# Mutations in a minibinder against Gemella GpsB

The target is the cell cycle protein GpsB from Gemella.

Target sequence: MSIELNLTAKEIYEKEFKKTRVKGYSEEDVNDYLDLIIEDYMKLDKLLTRLKELEIENQNLKIKIEAIKNASREDKPAQVTNLDILKRLSKLETAVFGPNHSDHDLY

Starting binder sequence: NPSDRVSKSKVRRLSRLISMFKNMRAEARAIRASMDANGSDDTALKGAVDDLIELVSLLIILLERKKRAAEAEIS

Co-folded model of the target and the binder:
Amino acid sequence: MSIELNLTAKEIYEKEFKKTRVKGYSEEDVNDYLDLIIEDYMKLDKLLTRLKELEIENQNLKIKIEAIKNASREDKPAQVTNLDILKRLSKLETAVFGPNHSDHDLY
Amino acid sequence: NPSDRVSKSKVRRLSRLISMFKNMRAEARAIRASMDANGSDDTALKGAVDDLIELVSLLIILLERKKRAAEAEIS
């Protein structure tokens, strides 16, 4: 995840509203602050969309893995080789995480 | 009163923004509940969703404070 927010959780918690010495607030200061918050909304909405996509992909991968396991156990005790399964999983890992030296990472 | 118009505009804009973040939080909570119901063991993804919910909750608190201050300016 590569999201830079204008405001972090700590900054929000510790943030005290700047007050002018003149009565009332400058309309420009309020608009500038709201613009930052709107920008943060857009970044968080993109993050949420990405998190939703990743969870859907995780569930789809789990369904495919379970289908492979069930085909091996119930209908054909003849084994799909462990190497073939590992090759298919490695291909999926590359699609999800991108290329890297993953020849032994997740197993 | 022009000052009242500015403050009422702030209240409306803040209310809309609070509603938008509350909707985002509800969606994130639904995703988190789905992860638990499906037995997800992806702790990094769960943590990212939890962090998003926490951050959005703090933003809502900040925005509600700003709204209350703007409301006080009207009367």

All structures here are computer models, and every effect on binding is predicted from them rather than measured.

## 1. Met24Ile and Leu45Phe

Met24Ile with Leu45Phe is a predicted regression from the starting design, which remains the current lead. In the binder's first helix, Met24 lies against target Tyr41, Leu44 and Asp45; in its second, Leu45 meets target Leu51, Leu54 and Glu55. The mutant cannot be placed reliably on GpsB, so its contacts are unknown. A β-branched isoleucine may lack methionine's reach, or a phenyl ring may be too bulky, but the two effects cannot be separated.

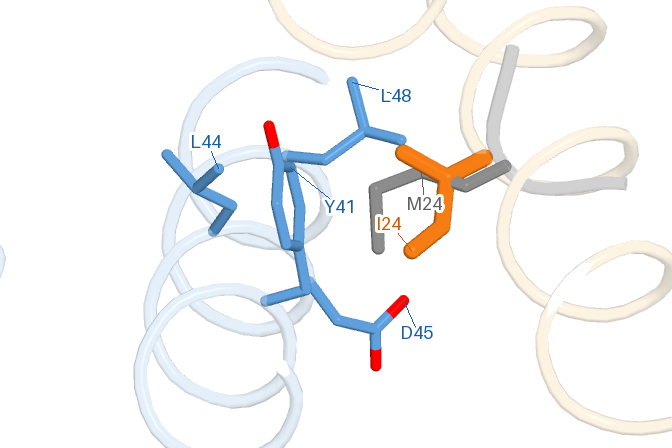
Met24Ile beside target Tyr41, Leu44, Asp45 and Leu48, with the old side chain in gray, the new one in orange and target residues in blue. The close-ups each come from a single predicted structure, whose polar contacts are dashed; only those that persist from model to model count as bonds in the text.

## 2. Ile31Leu

With Ile31Leu, predicted binding comes out far stronger than for the current lead, and the mutant takes its place. Isoleucine at this first-helix position touches target Leu48 and Lys52, whereas leucine reaches Leu51, Lys52 and Glu55. Moving the branch one carbon outward probably improves the fit to the target's leucine and the aliphatic stems of its charged neighbors. Elsewhere, binder Arg13 gains a salt bridge to target Asp35 and binder Ser40 a hydrogen bond to target Glu55, while binder Glu27 leaves target Leu48.

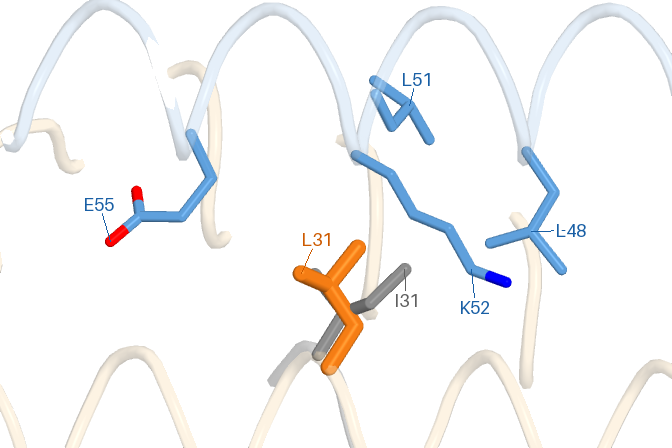
Ile31Leu with target Leu48, Leu51, Lys52 and Glu55.

## 3. Arg13Ile and Arg65Lys

Arg13Ile and Arg65Lys together are predicted to be a wash, and neither is kept. Arg13, in the binder's first helix, hydrogen-bonds to target Asn31, pairs with Asp35 and rests on Leu34. Isoleucine retains only the Leu34 contact, and binder Lys10 parts from target Val30. In the second helix, Arg65 merely grazes target Tyr13 and Phe17, and lysine finds no lasting partner. The lost polar bonds seem to be worth little, perhaps because water competes for them.

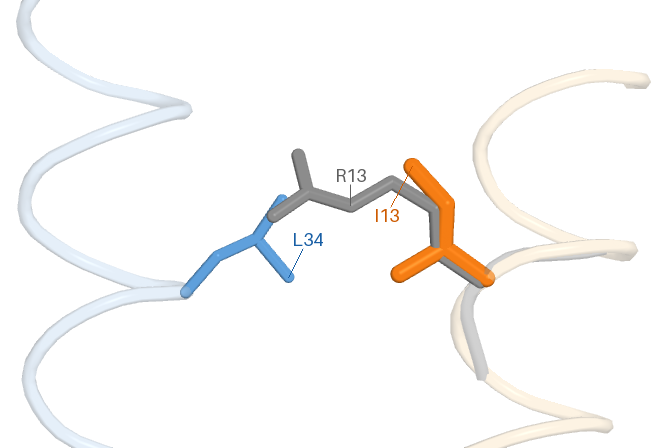
Arg13Ile beside target Leu34, with the old binder superimposed on the new pose.

## 4. Leu45Tyr and Leu58Phe

Leu45Tyr with Leu58Phe is a computed step back from the current lead, and both are dropped. Binder Leu45 spans target Leu51, Leu54 and Glu55, but tyrosine holds only Leu54. Farther along the second helix, either residue at position 58 meets target Ala9. The binder's loop loses hydrogen bonds to target Glu55, Asn58 and Lys62, although binder Asn38 gains one to Glu55. An aromatic ring at position 45 may displace the adjoining loop, but neither this mutant nor the first tests such a ring alone.

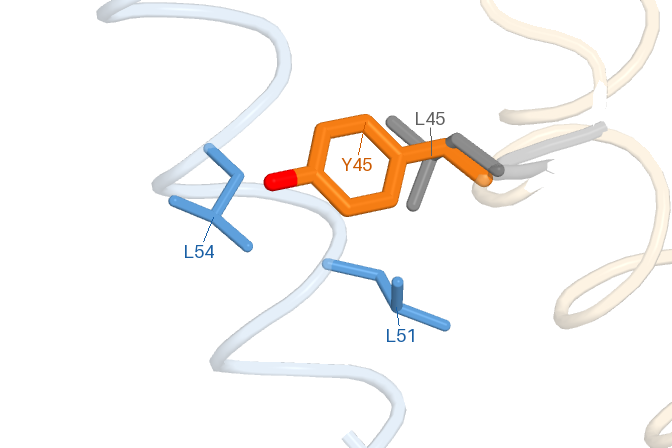
Leu45Tyr near target Leu51 and Leu54, with the old binder overlaid on the new pose.

## 5. Asp4Ser and Leu62Ala

With Asp4Ser and Leu62Ala, modelled binding is about equal to that of the current lead, which stands. Position 4, near the binder's amino terminus, has no persistent target contact as either residue. In the second helix, alanine at position 62 still touches target Ile12, as leucine does. The larger side chain therefore appears dispensable in this setting.

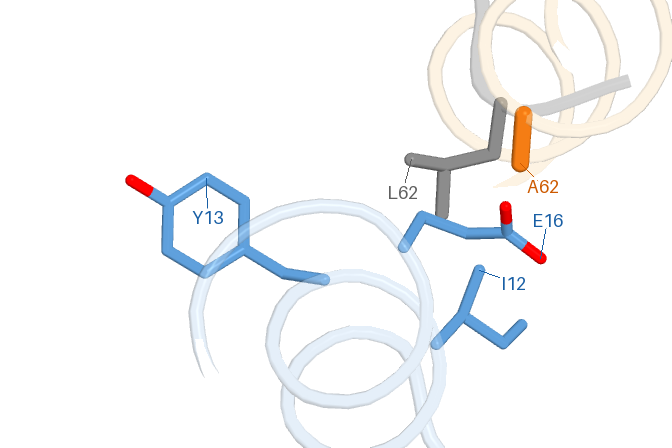
Leu62Ala with target Ile12, Tyr13 and Glu16.

## 6. Arg13Leu

For Arg13Leu, the prediction is a probable draw with the current lead, so arginine stays. Leucine preserves the contact with target Leu34 but cannot bond to Asn31 or Asp35. This single mutation supports the inference from mutant 3: a nonpolar side chain against target Leu34 serves about as well as arginine with its polar partners.

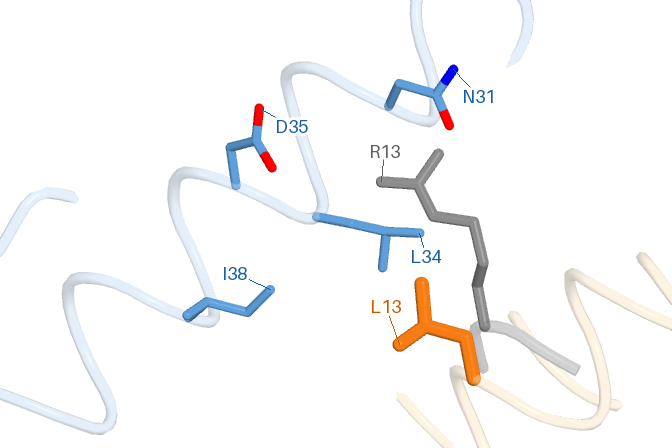
Arg13Leu among target Asn31, Leu34, Asp35 and Ile38.

## 7. Ser40His and Leu55Trp

Ser40His with Leu55Trp is a predicted regression from the current lead and is set aside. In the binder's loop, histidine keeps serine's hydrogen bond to target Glu55, adds one to Asn58 and lies against both. However, binder Asp42 loses its own bond to target Asn58, and binder Leu45 loses touch with Glu55. In the second helix, position 55 switches from target Leu44 to Leu5. Either enlarged side chain may be making its new contacts at the expense of better ones.

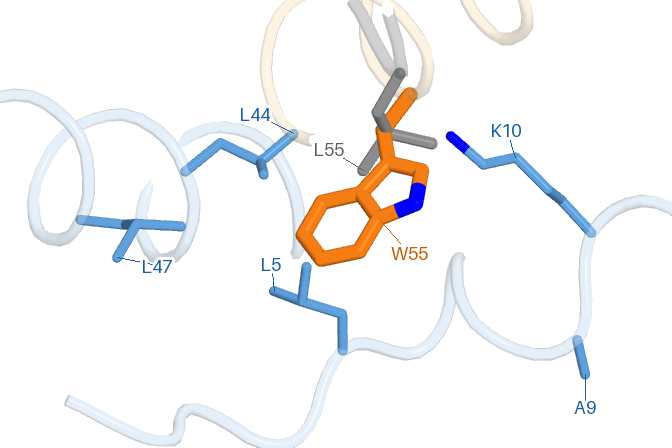
Leu55Trp with target Leu5, Ala9, Lys10, Leu44 and Leu47.

## 8. Leu62Ala and Lys66Gln

With Leu62Ala and Lys66Gln, computed binding comes out stronger than for the current lead, and both are carried forward. Binder Lys66 only skims target Glu16, Tyr25 and Tyr33. Glutamine instead settles against target Ile12 and hydrogen-bonds to the backbone of Ile12, Tyr13 and Lys15, a role suited to an amide that both donates and accepts. Binder Ala62 meets target Ala9, Ile12 and Tyr13, and its second-helix neighbors Leu59, Ile61 and Leu63 gain contacts on the same patch.

Leu62Ala brings no evident benefit in mutant 5, which points to the glutamine or to the combination. The small alanine may let the helix approach closely enough for the amide to reach the target backbone.

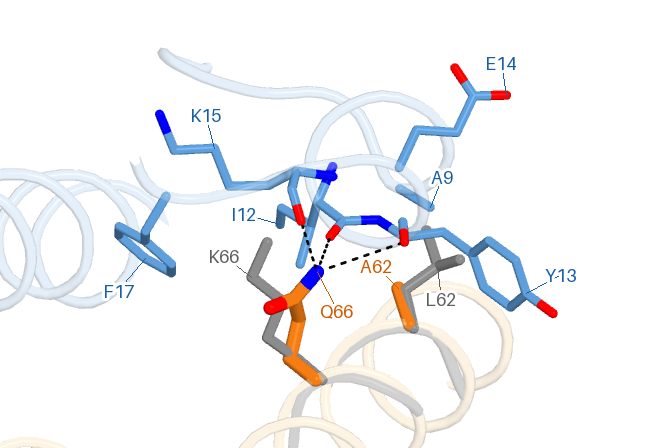
Lys66Gln and Leu62Ala near target Ala9, Ile12, Tyr13 and Lys15, with the old binder superimposed on the new pose.

## 9. Leu17Lys and Leu59Val

Leu17Lys and Leu59Val together probably impair binding, by prediction, and are not retained. Lysine at first-helix position 17 contacts target Ile37 and Ile38 just as leucine does, but a charge beside these nonpolar residues plausibly costs hydration. In the second helix, the shorter valine hardly reaches target Ala9, which Leu59 contacts. Binder Arg13, Leu55 and Ile61 also lose target Asp35, Leu44 and Tyr13, respectively. Either mutation could be responsible.

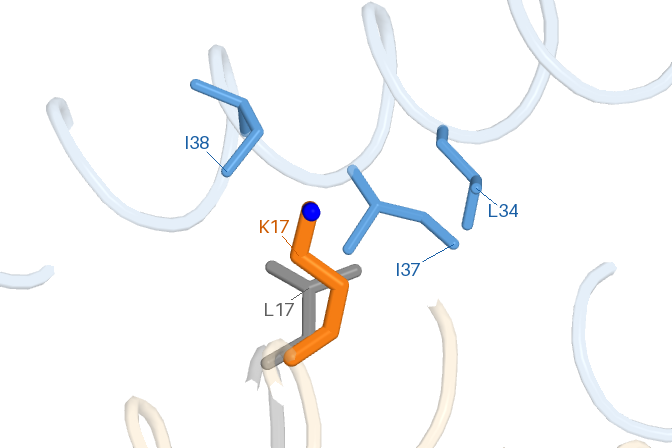
Leu17Lys beside target Leu34, Ile37 and Ile38.

## 10. Arg13Ile and Ala28Leu

Arg13Ile with Ala28Leu is a modelled setback, leaving the current lead in place. Isoleucine again keeps target Leu34 while giving up Asn31 and Asp35. Farther along the first helix, leucine presses on target Leu48, which Ala28 scarcely reaches. Binder Leu52 gains target Leu47, but binder Phe21 and Leu45 lose target Ile37 and Leu51, respectively. Since Arg13Ile is tolerated in mutant 3, the cost may arise from this pairing or from the changed lead.

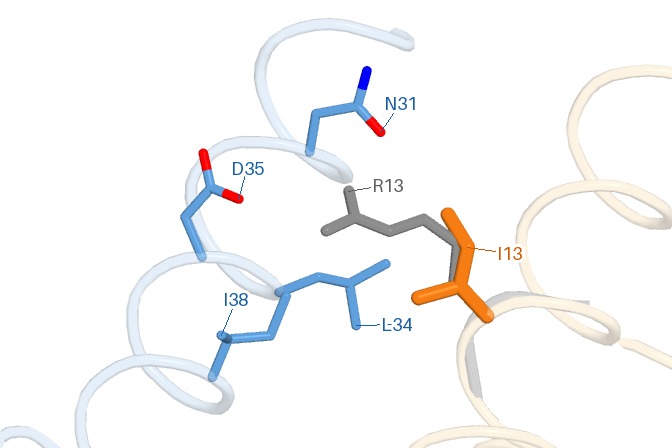
Arg13Ile with target Asn31, Leu34, Asp35 and Ile38.

## 11. Phe21Trp and Glu73Asp

With Phe21Trp and Glu73Asp, expected binding roughly matches that of the current lead, and neither is adopted. Phe21, in the binder's first helix, covers target Ile37 and Tyr41; tryptophan extends to Asp40 and Leu44 as well. Near the end of the second helix, aspartate preserves glutamate's hydrogen bond and contact with target Tyr25. Binder Leu17 trades target Ile37 for Leu34, and binder Gln66 loses its bond to the target Tyr13 backbone, changes that may offset the wider ring.

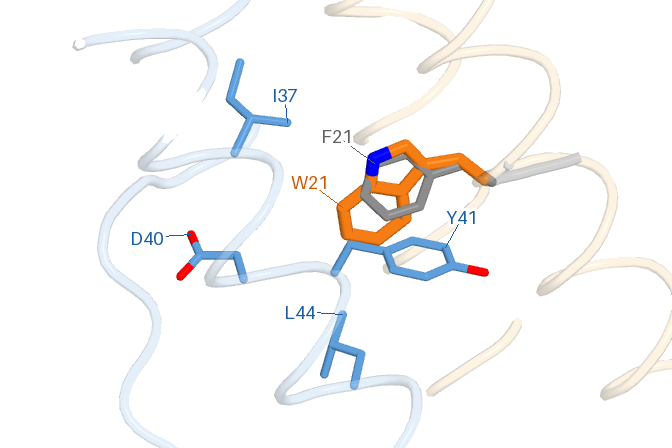
Phe21Trp among target Ile37, Asp40, Tyr41 and Leu44.

## 12. Leu59Ile and Arg65Lys

Leu59Ile and Arg65Lys amount to a computed tie, so the current lead is unchanged. Both lie in the binder's second helix. Lysine reproduces arginine's contact with target Tyr13 and its hydrogen bond to that residue's backbone, as befits a conservative exchange. Isoleucine only brushes target Ala9, Ile12 and Leu44, where leucine rests on Ala9. Binder Ile61 and Ala62 lose some nearby packing and binder Leu17 gains target Leu34, with no apparent net effect.

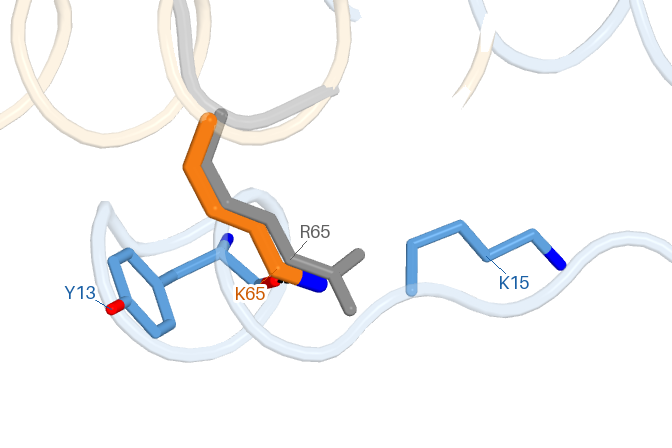
Arg65Lys beside target Tyr13 and Lys15.

## 13. Glu27Lys and Ala28Leu

Glu27Lys with Ala28Leu gives essentially no predicted change from the current lead and is not kept. Glu27, in the binder's first helix, forms a salt bridge with target Lys52 but sits near the like-charged Asp45. Lysine gives up both attraction and repulsion, which may cancel, and joins the new Leu28 against target Leu48. Binder Leu52 shifts from target Leu44 and Leu48 to Leu47, and binder Leu45 again loses Leu51. Leucine at position 28 thus need not be costly in every pairing.

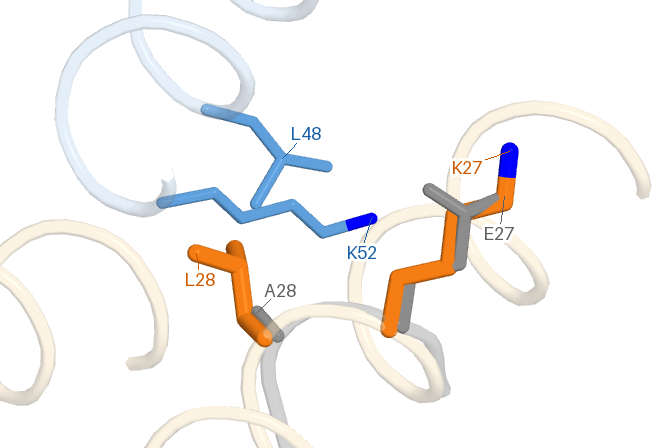
Glu27Lys and Ala28Leu with target Leu48 and Lys52.

## 14. Arg13Ile and Leu31Ala

With Arg13Ile and Leu31Ala, predicted binding comes out weaker than for the current lead, and both are discarded. Alanine keeps target Lys52 but falls short of Leu51 and Glu55, the partners leucine gains in mutant 2. Isoleucine once more holds only target Leu34. Binder Ala28 and Ala48 pick up target Leu48 and Leu51, while binder Phe21 loses Ile37. Removing leucine's bulk is a likely cause, although Arg13Ile may share the cost.

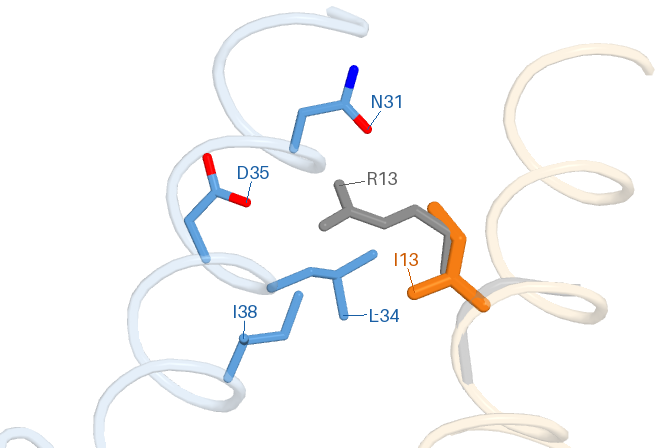
Arg13Ile near target Asn31, Leu34, Asp35 and Ile38.

## 15. Lys10Leu and Ala69Lys

Lys10Leu and Ala69Lys are a probable improvement in modelled binding, and this mutant becomes the current lead. In the binder's first helix, Lys10 touches target Phe17 and Val30; leucine adds Tyr25 and Leu34, matching a largely nonpolar patch. In the second, Ala69 has no stable partner, whereas lysine hydrogen-bonds to the target Lys15 backbone and forms a salt bridge with Glu16.

Binder Ser7 also gains target Tyr25, and binder Glu73 pairs with target Lys19. Against this, binder Arg13, Leu17 and Ile61 release target Asp35, Ile38 and Tyr13, respectively. Both mutations make chemical sense, and neither can be credited alone.

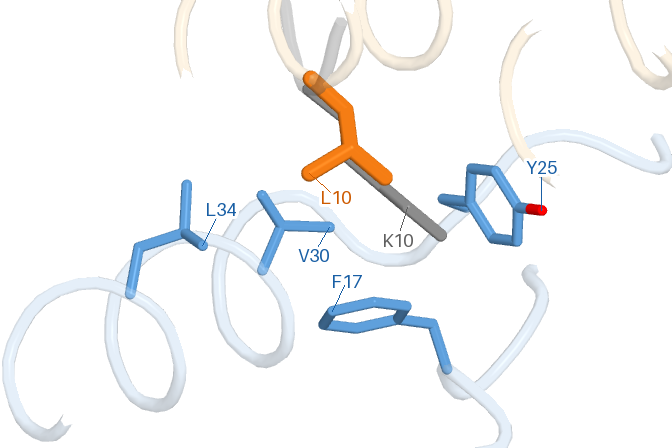
Lys10Leu among target Phe17, Tyr25, Val30 and Leu34.

## 16. Asn38Asp

Asn38Asp brings no appreciable computed change from the current lead, and asparagine stays. At the end of the binder's first helix, Asn38 makes a backbone hydrogen bond to target Lys62. Aspartate lacks this bond and puts a negative charge near target Glu55, which loses its bond to binder Ser40. These changes look unfavorable, so the contacts do not explain the level result.

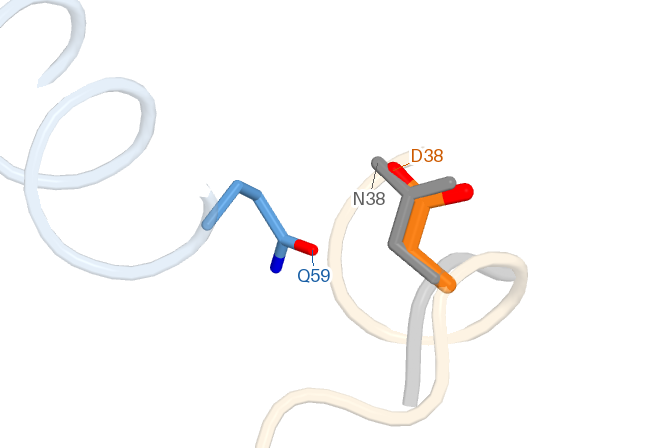
Asn38Asp beside target Gln59.

## 17. Leu52Gly

With Leu52Gly, predicted binding is about equal to that of the current lead, which is retained. Leu52, in the binder's second helix, lies against target Leu44 and Leu48. Glycine holds neither, and binder Leu55 also loses target Leu44. The contacts do not account for this tolerance, particularly as glycine tends to destabilize helices.

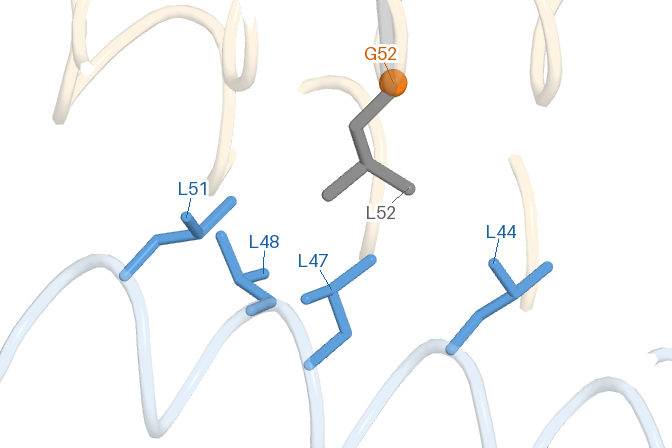
Leu52Gly with target Leu44, Leu47, Leu48 and Leu51.

## What the predictions favor for GpsB

The best design overall is mutant 15, which carries Lys10Leu, Ile31Leu, Leu62Ala, Lys66Gln and Ala69Lys. Its interface is confidently modelled, and its predicted binding is far stronger than that of the starting design.

Final binder sequence: NPSDRVSKSLVRRLSRLISMFKNMRAEARALRASMDANGSDDTALKGAVDDLIELVSLLIIALERQKRKAEAEIS

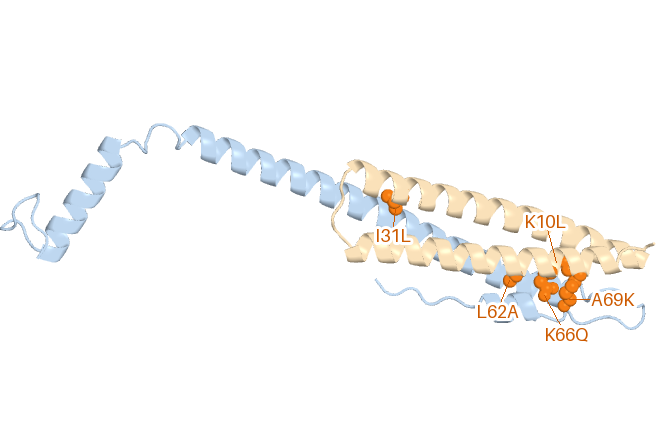
The whole final complex, with the target in pale blue, the binder in pale orange and side chains that differ from the start as orange spheres.

The predictions favor a nonpolar face along the binder's first helix. The clearest preference is for leucine at position 31, against target Leu51, Lys52 and Glu55. Binder Leu10 fits the patch around target Phe17 and Val30, while binder Leu17, Met20, Phe21 and Met24 cover the target from Ile37 to Asp45.

On the second helix, they favor keeping leucine at position 45, against target Leu51 and Leu54. Farther along, they favor a small residue at 62 together with glutamine at 66 to engage the target backbone from Ile12 to Lys15. Lysine at 69, tested only alongside Leu10, complements target Glu16.

Binder positions 13, 38 and 52 each tolerate a substitution that removes contacts, so not every modelled contact is needed. The changes to avoid, all inferred from paired mutations, are aromatic rings at 45, a charge at 17, alanine at 31, and added bulk at 40 and 55 together.